Designing a Minibinder Against a Bacterial Peroxidase

The target was a bacterial peroxidase, or possibly one domain of it, with this sequence: MVSALQADYRTAPITEPERVMLDYVAQLTCDATRITPQDHARLHEVGFDDQAILQITLIASWFNYINRVADALGVGRD

The site lay mostly on helices, with some adjoining loops, and presented a mixture of hydrophobic, polar and charged side chains. The binder, a helical protein of 75 residues, began as: SSSLFSLLGLDGDEDGKSRFVSLIKALQVAIALDSADDDDDDDDESRAKRIKILESAAETALSPEFQEFLEDIVS

All structures here were computed, and every verdict on binding was a prediction drawn from the score of a modeled interface, not a measurement. A script chose the mutations, and each candidate was compared with the best design so far, called the baseline. Mutations always refer to the binder, and target residues are identified as such.

The first candidate, L27→M with R50→T, was predicted to bind far worse than the starting design. L27 in helix 2 had rested against target L22, V25 and A26. R50 in helix 3 had hydrogen-bonded to target N67 and formed a salt bridge with target D71, work for which threonine is short and lacks the charge. The candidate could not be placed reliably, so the effects of the two mutations remained unresolved.

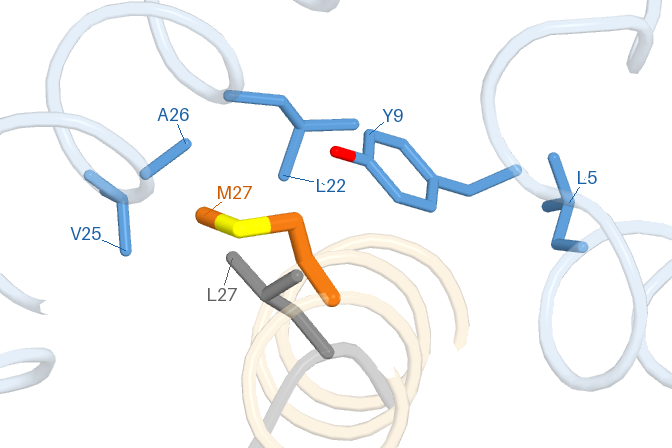
L27→M beside target L22, V25 and A26, with the old side chain in gray, the new in orange and target residues in blue. Only one of the repeated predictions is pictured each time, with dashes for its possible hydrogen bonds; the description keeps to bonds found in a majority of the models.

L7→Q with Q28→N was superior by the score, and both mutations entered the baseline. Position 7 made no consistent contact before or after. Q28 had hydrogen-bonded to target T29, N64 and N67, whereas asparagine, a methylene shorter, retained the bond to target N67 and the packing against target F63. The shorter amide may have fitted more comfortably, but the contacts alone did not explain the gain.

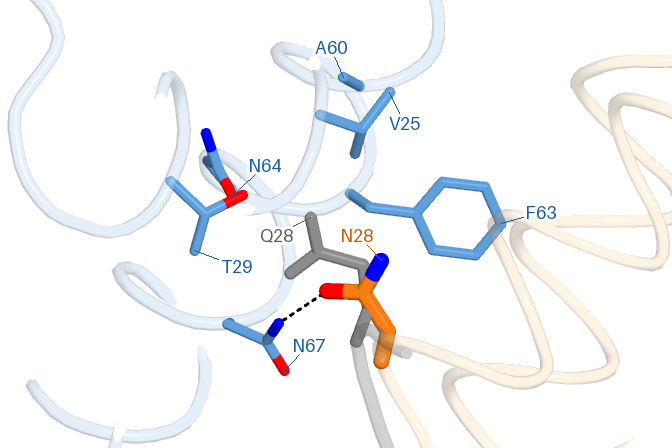
Q28→N among target T29, F63, N64 and N67.

Pairing L8→F with K25→M left predicted binding about the same, and neither was kept. In helix 1, phenylalanine reached target G47 and F48, where the baseline's leucine had no lasting contact. Methionine lay against target F63 as lysine had. The binder shifted, and its F5 left target Y9 and A12, so gains and losses may have canceled.

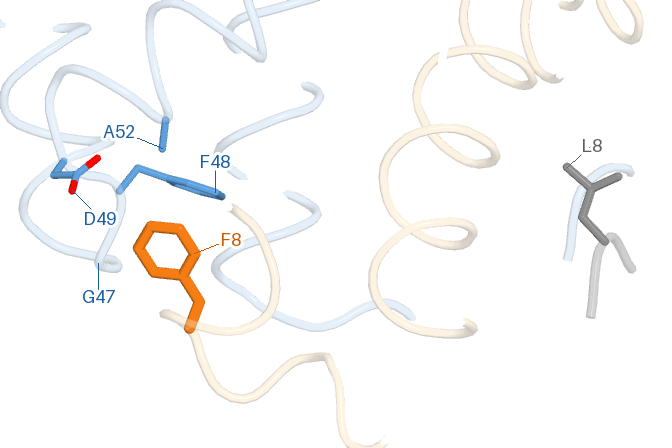
L8→F near target G47 and F48, with the old binder overlaid on the new pose.

A candidate carrying K17→T, N28→I and A58→K was inferior by the score. Isoleucine packed against target V25, A60, F63 and N64 but could not preserve the amide's hydrogen bond to target N67. K58 brought a charge beside target F63, and T17 lost a faint contact with target Q55. The pose moved, and either the missing bond or the awkward charge could have outweighed the added packing.

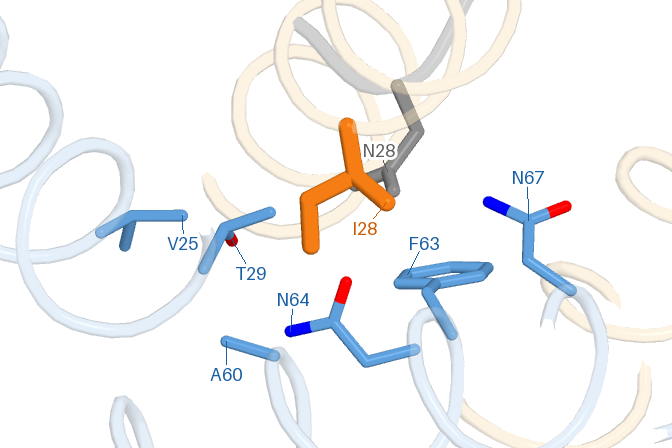
N28→I with target V25, A60, F63, N64 and N67.

With R50→D, L54→I and I73→L, the design was predicted to bind far worse. No dependable pose emerged. Aspartate put a negative charge where arginine had paired with target D71, making repulsion a plausible cause. The other mutations reshaped side chains that had touched target F63 and L58, respectively, and may have contributed.

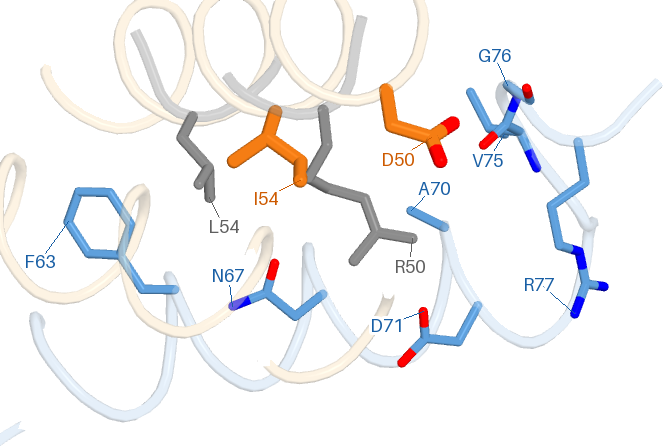
R50→D and L54→I overlaid on the earlier pose, near target F63, N67, A70 and D71.

T60→S and A61→I together proved far inferior by the score. Isoleucine pressed against target I59, W62 and F63, while serine kept little of threonine's contact with target W62. Elsewhere, binder N28 lost its hydrogen bond to target N67. A branched side chain in place of a small alanine may have disturbed the seating of the helices even as it added local contact.

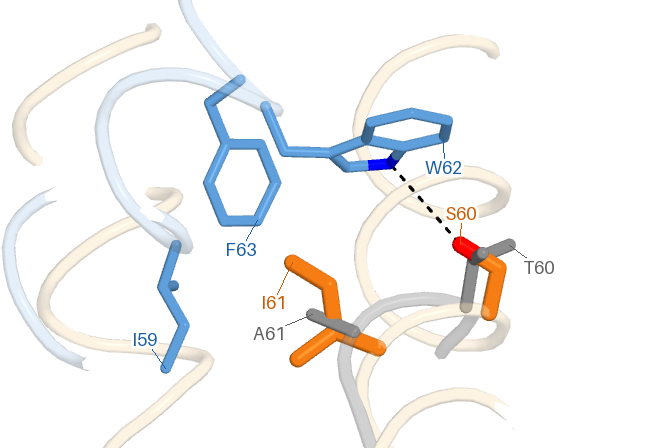
A61→I and T60→S facing target I59, W62 and F63.

The next candidate combined L23→I with A57→M and was predicted to bind much worse. L23 had lain against target E18, M21 and L22. A57 had sat against target W62 and F63, close enough for a backbone hydrogen bond to the tryptophan. Methionine may have been too large for that approach, although the new pose was too uncertain to confirm it.

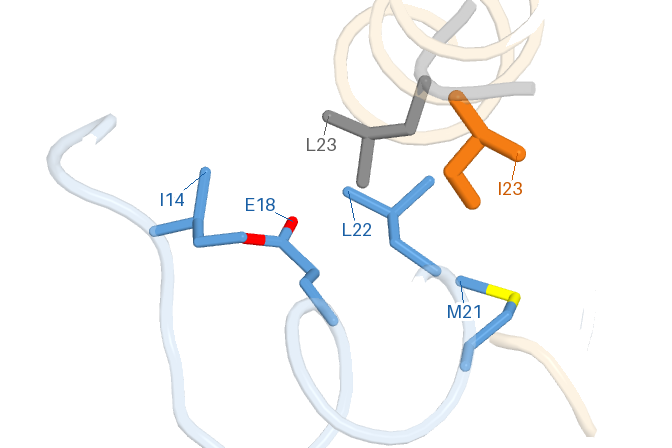
L23→I beside target I14, E18, M21 and L22.

D34→M with L70→F was also far inferior by the score. D34 had only brushed target M1 and A4, but L70 in helix 4 had nestled against target Q55, L58 and I59. A rigid ring might fit poorly in a space occupied by leucine, though no trustworthy arrangement of the complex was obtained.

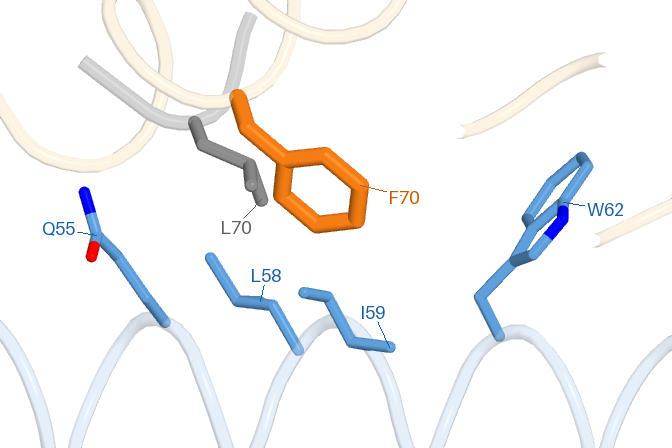
L70→F near target Q55, L58, I59 and W62.

Introducing L23→Y, I24→M and K49→H gave a candidate predicted to bind worse. Tyrosine kept contact with target L22 but lost target E18 and M21. Methionine gained target A60 while giving up target M21 and I59, and histidine settled against target G76. The binder shifted, suggesting that the original aliphatic pair in helix 2 matched this surface more closely.

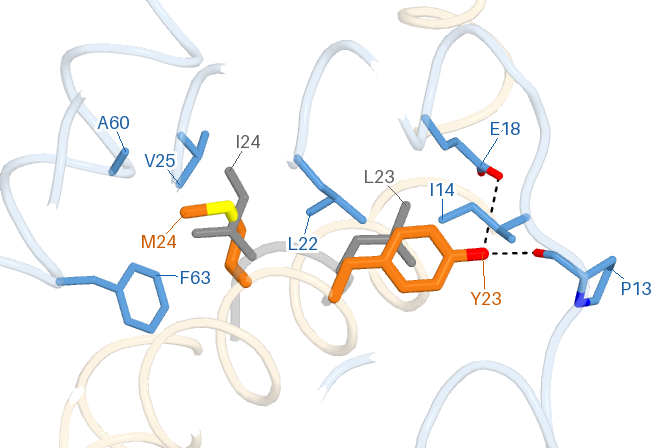
I24→M and L23→Y with target E18, L22, V25, A60 and F63.

The combination D34→Y, D43→Y, A61→I and V74→W was far inferior by the score. V74 had contacted target Q51 and L54, whereas the other three positions had only grazed the target. Every mutation added bulk, so crowding was possible, but without a reliable pose it could not be located.

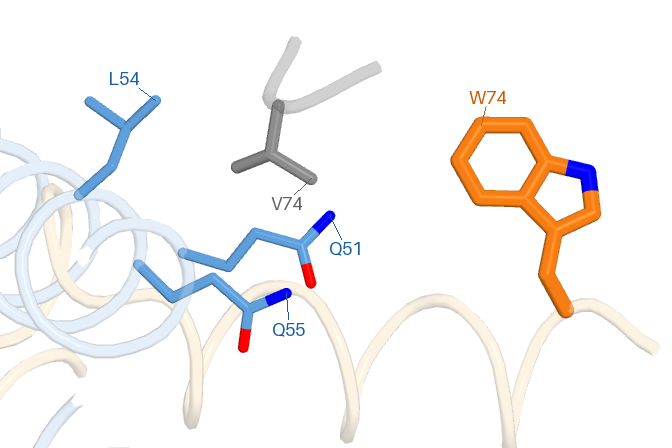
V74→W overlaid on the earlier pose, beside target Q51, L54 and Q55.

K25→M, A36→L and S46→R produced a design predicted to bind better, which became the baseline. M25 stayed against target F63, and L36 had no persistent partner. Arginine exchanged serine's hydrogen bond to the backbone of target G76 for packing against target G76 and R77, despite the nearby like charge. The whole binder also shifted: its F5 left target Y9 and A12, while its L4 met target F48 and A52 and made a backbone hydrogen bond to target Q55. This new seating of helix 1 may have supplied the gain, which could not be assigned to any one mutation.

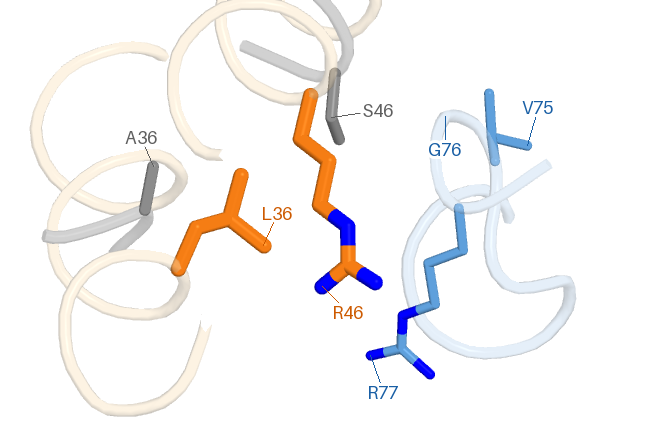
S46→R and A36→L, shown with target V75, G76 and R77.

Against this baseline, L23→A with F69→L was far inferior by the score. Alanine still touched target L22 but no longer reached target E18, and L69 lost the ring's contact with target L58. The salt bridge from binder R19 to target E18 disappeared, as did the hold of binder L70 on target Q55. Trimming these side chains apparently loosened their neighbors too.

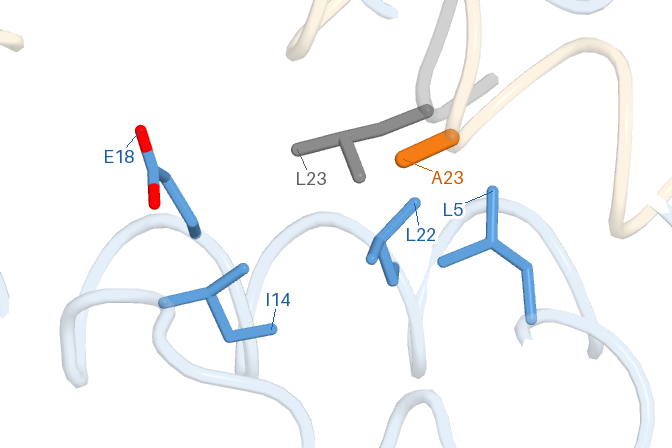
L23→A near target I14, E18 and L22.

The candidate with M25→L, R50→E and E71→S was predicted to bind far worse. Leucine preserved contact with target F63, and E71 had scarcely engaged the target. E50, however, lost arginine's interactions with target N67, A70 and D71, and the pose changed. Charge reversal opposite target D71 was the likeliest explanation, consistent with the earlier threonine and aspartate candidates, which also removed the positive charge.

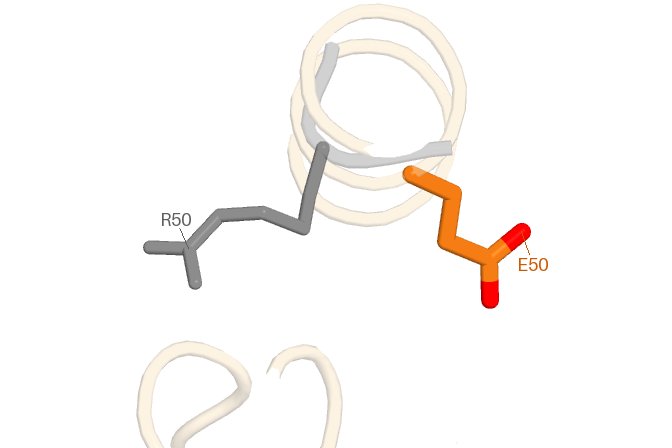
R50→E, with the old binder superimposed on the new pose.

L4→R, V21→K, I31→N and R46→Q together were far inferior by the score. L4 had been tucked against target F48, A52, Q55 and I56, and V21 against target F63, but neither charged replacement held a contact. N31 only skimmed target T29, while Q46 kept the packing on target G76 and R77. The loss of hydrophobic contact probably mattered most.

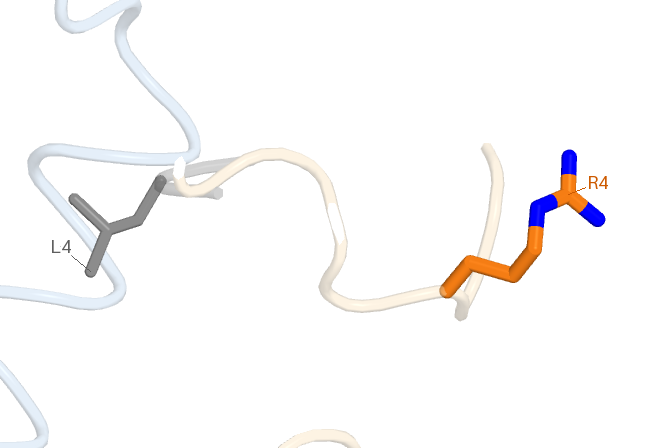
L4→R, with the old binder laid over the new pose.

A candidate bearing L27→V, A30→R, I73→A and V74→A was predicted to bind better, and all four mutations were carried forward. Valine retained leucine's contacts with target Y9, L22, V25 and A26, and binder I24 gained contact with target V25. R30 formed a salt bridge with target D8, replacing alanine's contact with target Q6. In helix 4, the alanines gave up most of the packing these positions had made on target L54 and L58, though A74 kept the backbone hydrogen bond to target Q51. The new charge pair and a closer fit of helix 2 may have more than compensated.

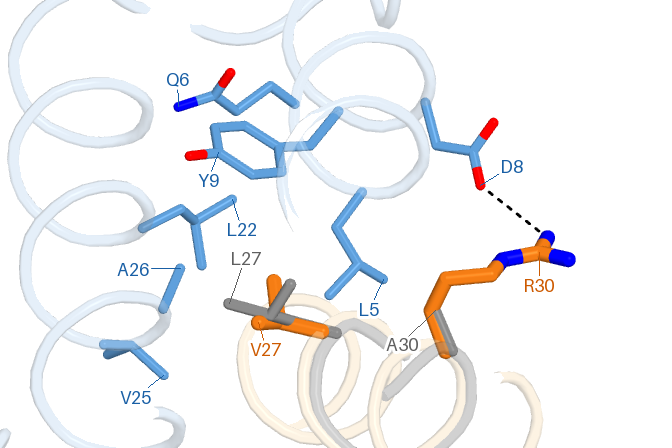
L27→V and A30→R with target Q6, D8, Y9, L22, V25 and A26.

S3→P with D13→P was inferior to the new baseline by the score. Position 13, in a loop, had no regular contact in either form. S3 had hydrogen-bonded to target D49 and touched target Q51, and proline, which has neither a hydroxyl nor a backbone NH, did neither. Binder L4 also lost its backbone bond to target Q55, pointing to a disturbance at the start of helix 1.

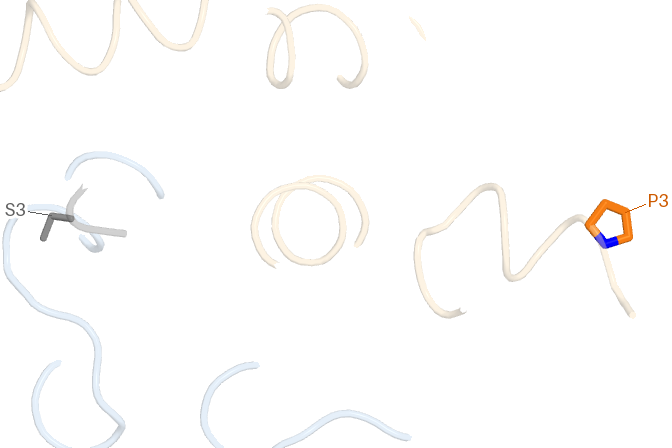
S3→P, with the old binder aligned to the new pose.

The set S2→Y, L4→W, R19→H and N28→Y was predicted to bind worse. Y2 remained peripheral, W4 extended to target M21, and Y28 added packing and hydrogen bonds to target T29 and the backbone of target A60. However, H19 replaced the salt bridge to target E18 with a hydrogen bond, and binder L54 lost target I66 and N67. The large rings may have won their contacts at the expense of the surrounding fit.

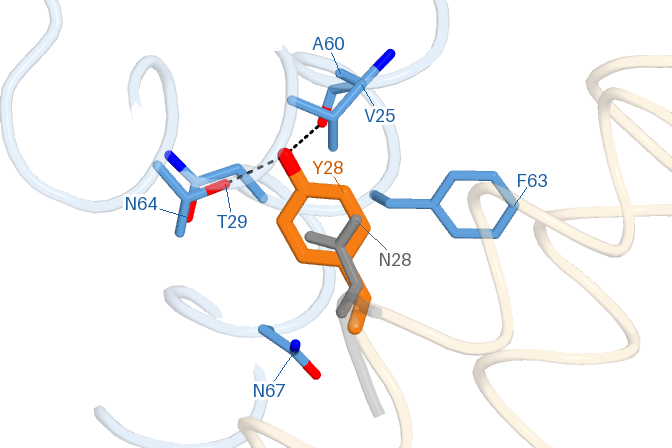
N28→Y among target V25, T29, A60, F63, N64 and N67.

D42→E, R46→S and A74→T yielded a candidate that was inferior by the score. E42 came just within reach of target R77, and T74 added contact with target L54. Serine recovered its bond to the backbone of target G76 but lacked arginine's packing along that loop. Meanwhile, binder N28 traded its bonds to target N64 and N67 for bonding to target T29. Either exchange could have been costly.

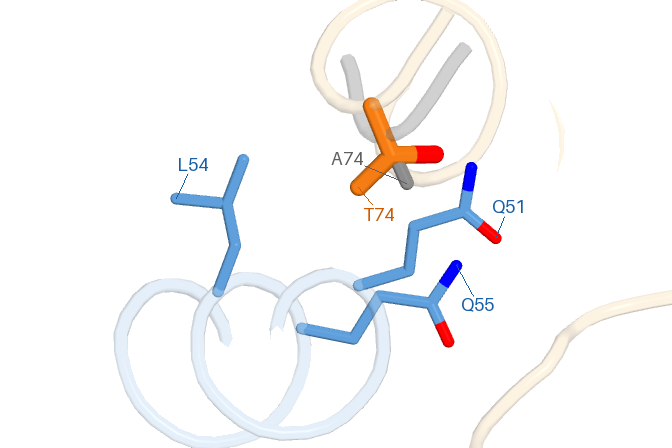
A74→T beside target Q51, L54 and Q55.

With S2→N, S35→R and K49→A, predicted binding was essentially unchanged, and the baseline stood. N2 made a backbone hydrogen bond to target Q51, and R35 lightly touched target T29. A49 kept target V75 but lost target G76, and the salt bridge between binder R30 and target D8 disappeared. That bridge was apparently either dispensable or offset by the new contacts.

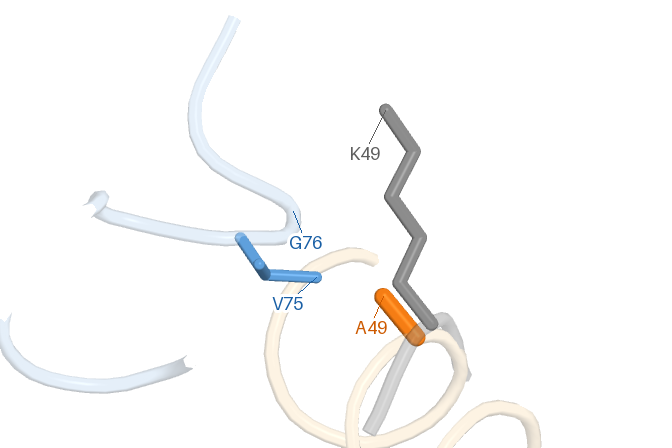
K49→A next to target V75 and G76.

The best design overall therefore carried L7→Q, K25→M, L27→V, Q28→N, A30→R, A36→L, S46→R, I73→A and V74→A. It was predicted to bind far better than the starting design, and its interface was modeled with confidence. Its sequence was: SSSLFSQLGLDGDEDGKSRFVSLIMAVNVRIALDSLDDDDDDDDERRAKRIKILESAAETALSPEFQEFLEDAAS

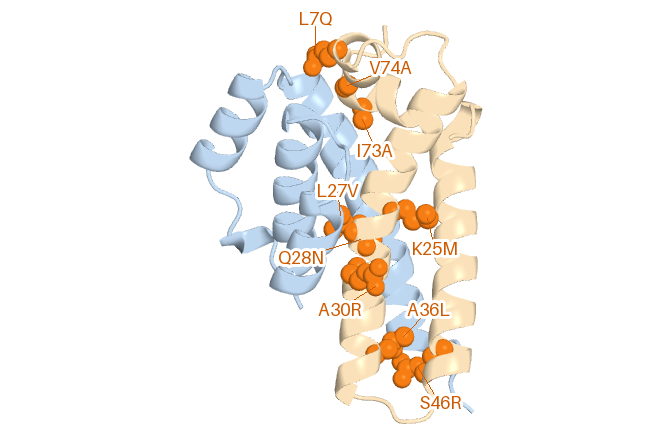
The final complex, with the target in pale blue, the binder in pale orange and side chains that differ from the start as orange spheres.

For this target, the predictions favored a closely fitted hydrophobic center with specific polar contacts around it, although mutations always came in groups and individual preferences remained inferences. In helix 2, aliphatic L23, I24 and V27 covered the surface around target M21, L22 and V25, while V21 and M25 met target F63. Small A57 and A58, with T60, brought helix 3 close to target W62 and F63. Leucine at position 4 suited the patch around target F48 and I56, and F69 and L70 covered target L58.

Among polar positions, the predictions most consistently favored arginine at 50, opposite target N67 and D71. They also favored a compact amide at 28 near target N64 and N67, hydrogen-bonding S3 and Q7 beside target D49, R19 opposite target E18 and arginine at 46 along the target loop, with weaker support for R30 opposite target D8. They weighed against an acid at 50, charges at 4, 21 or 58, proline at 3, replacing leucine at 23, and extra bulk at 28, 57, 61 or 70. Larger side chains often added local contacts without improving the predicted binding of the whole design.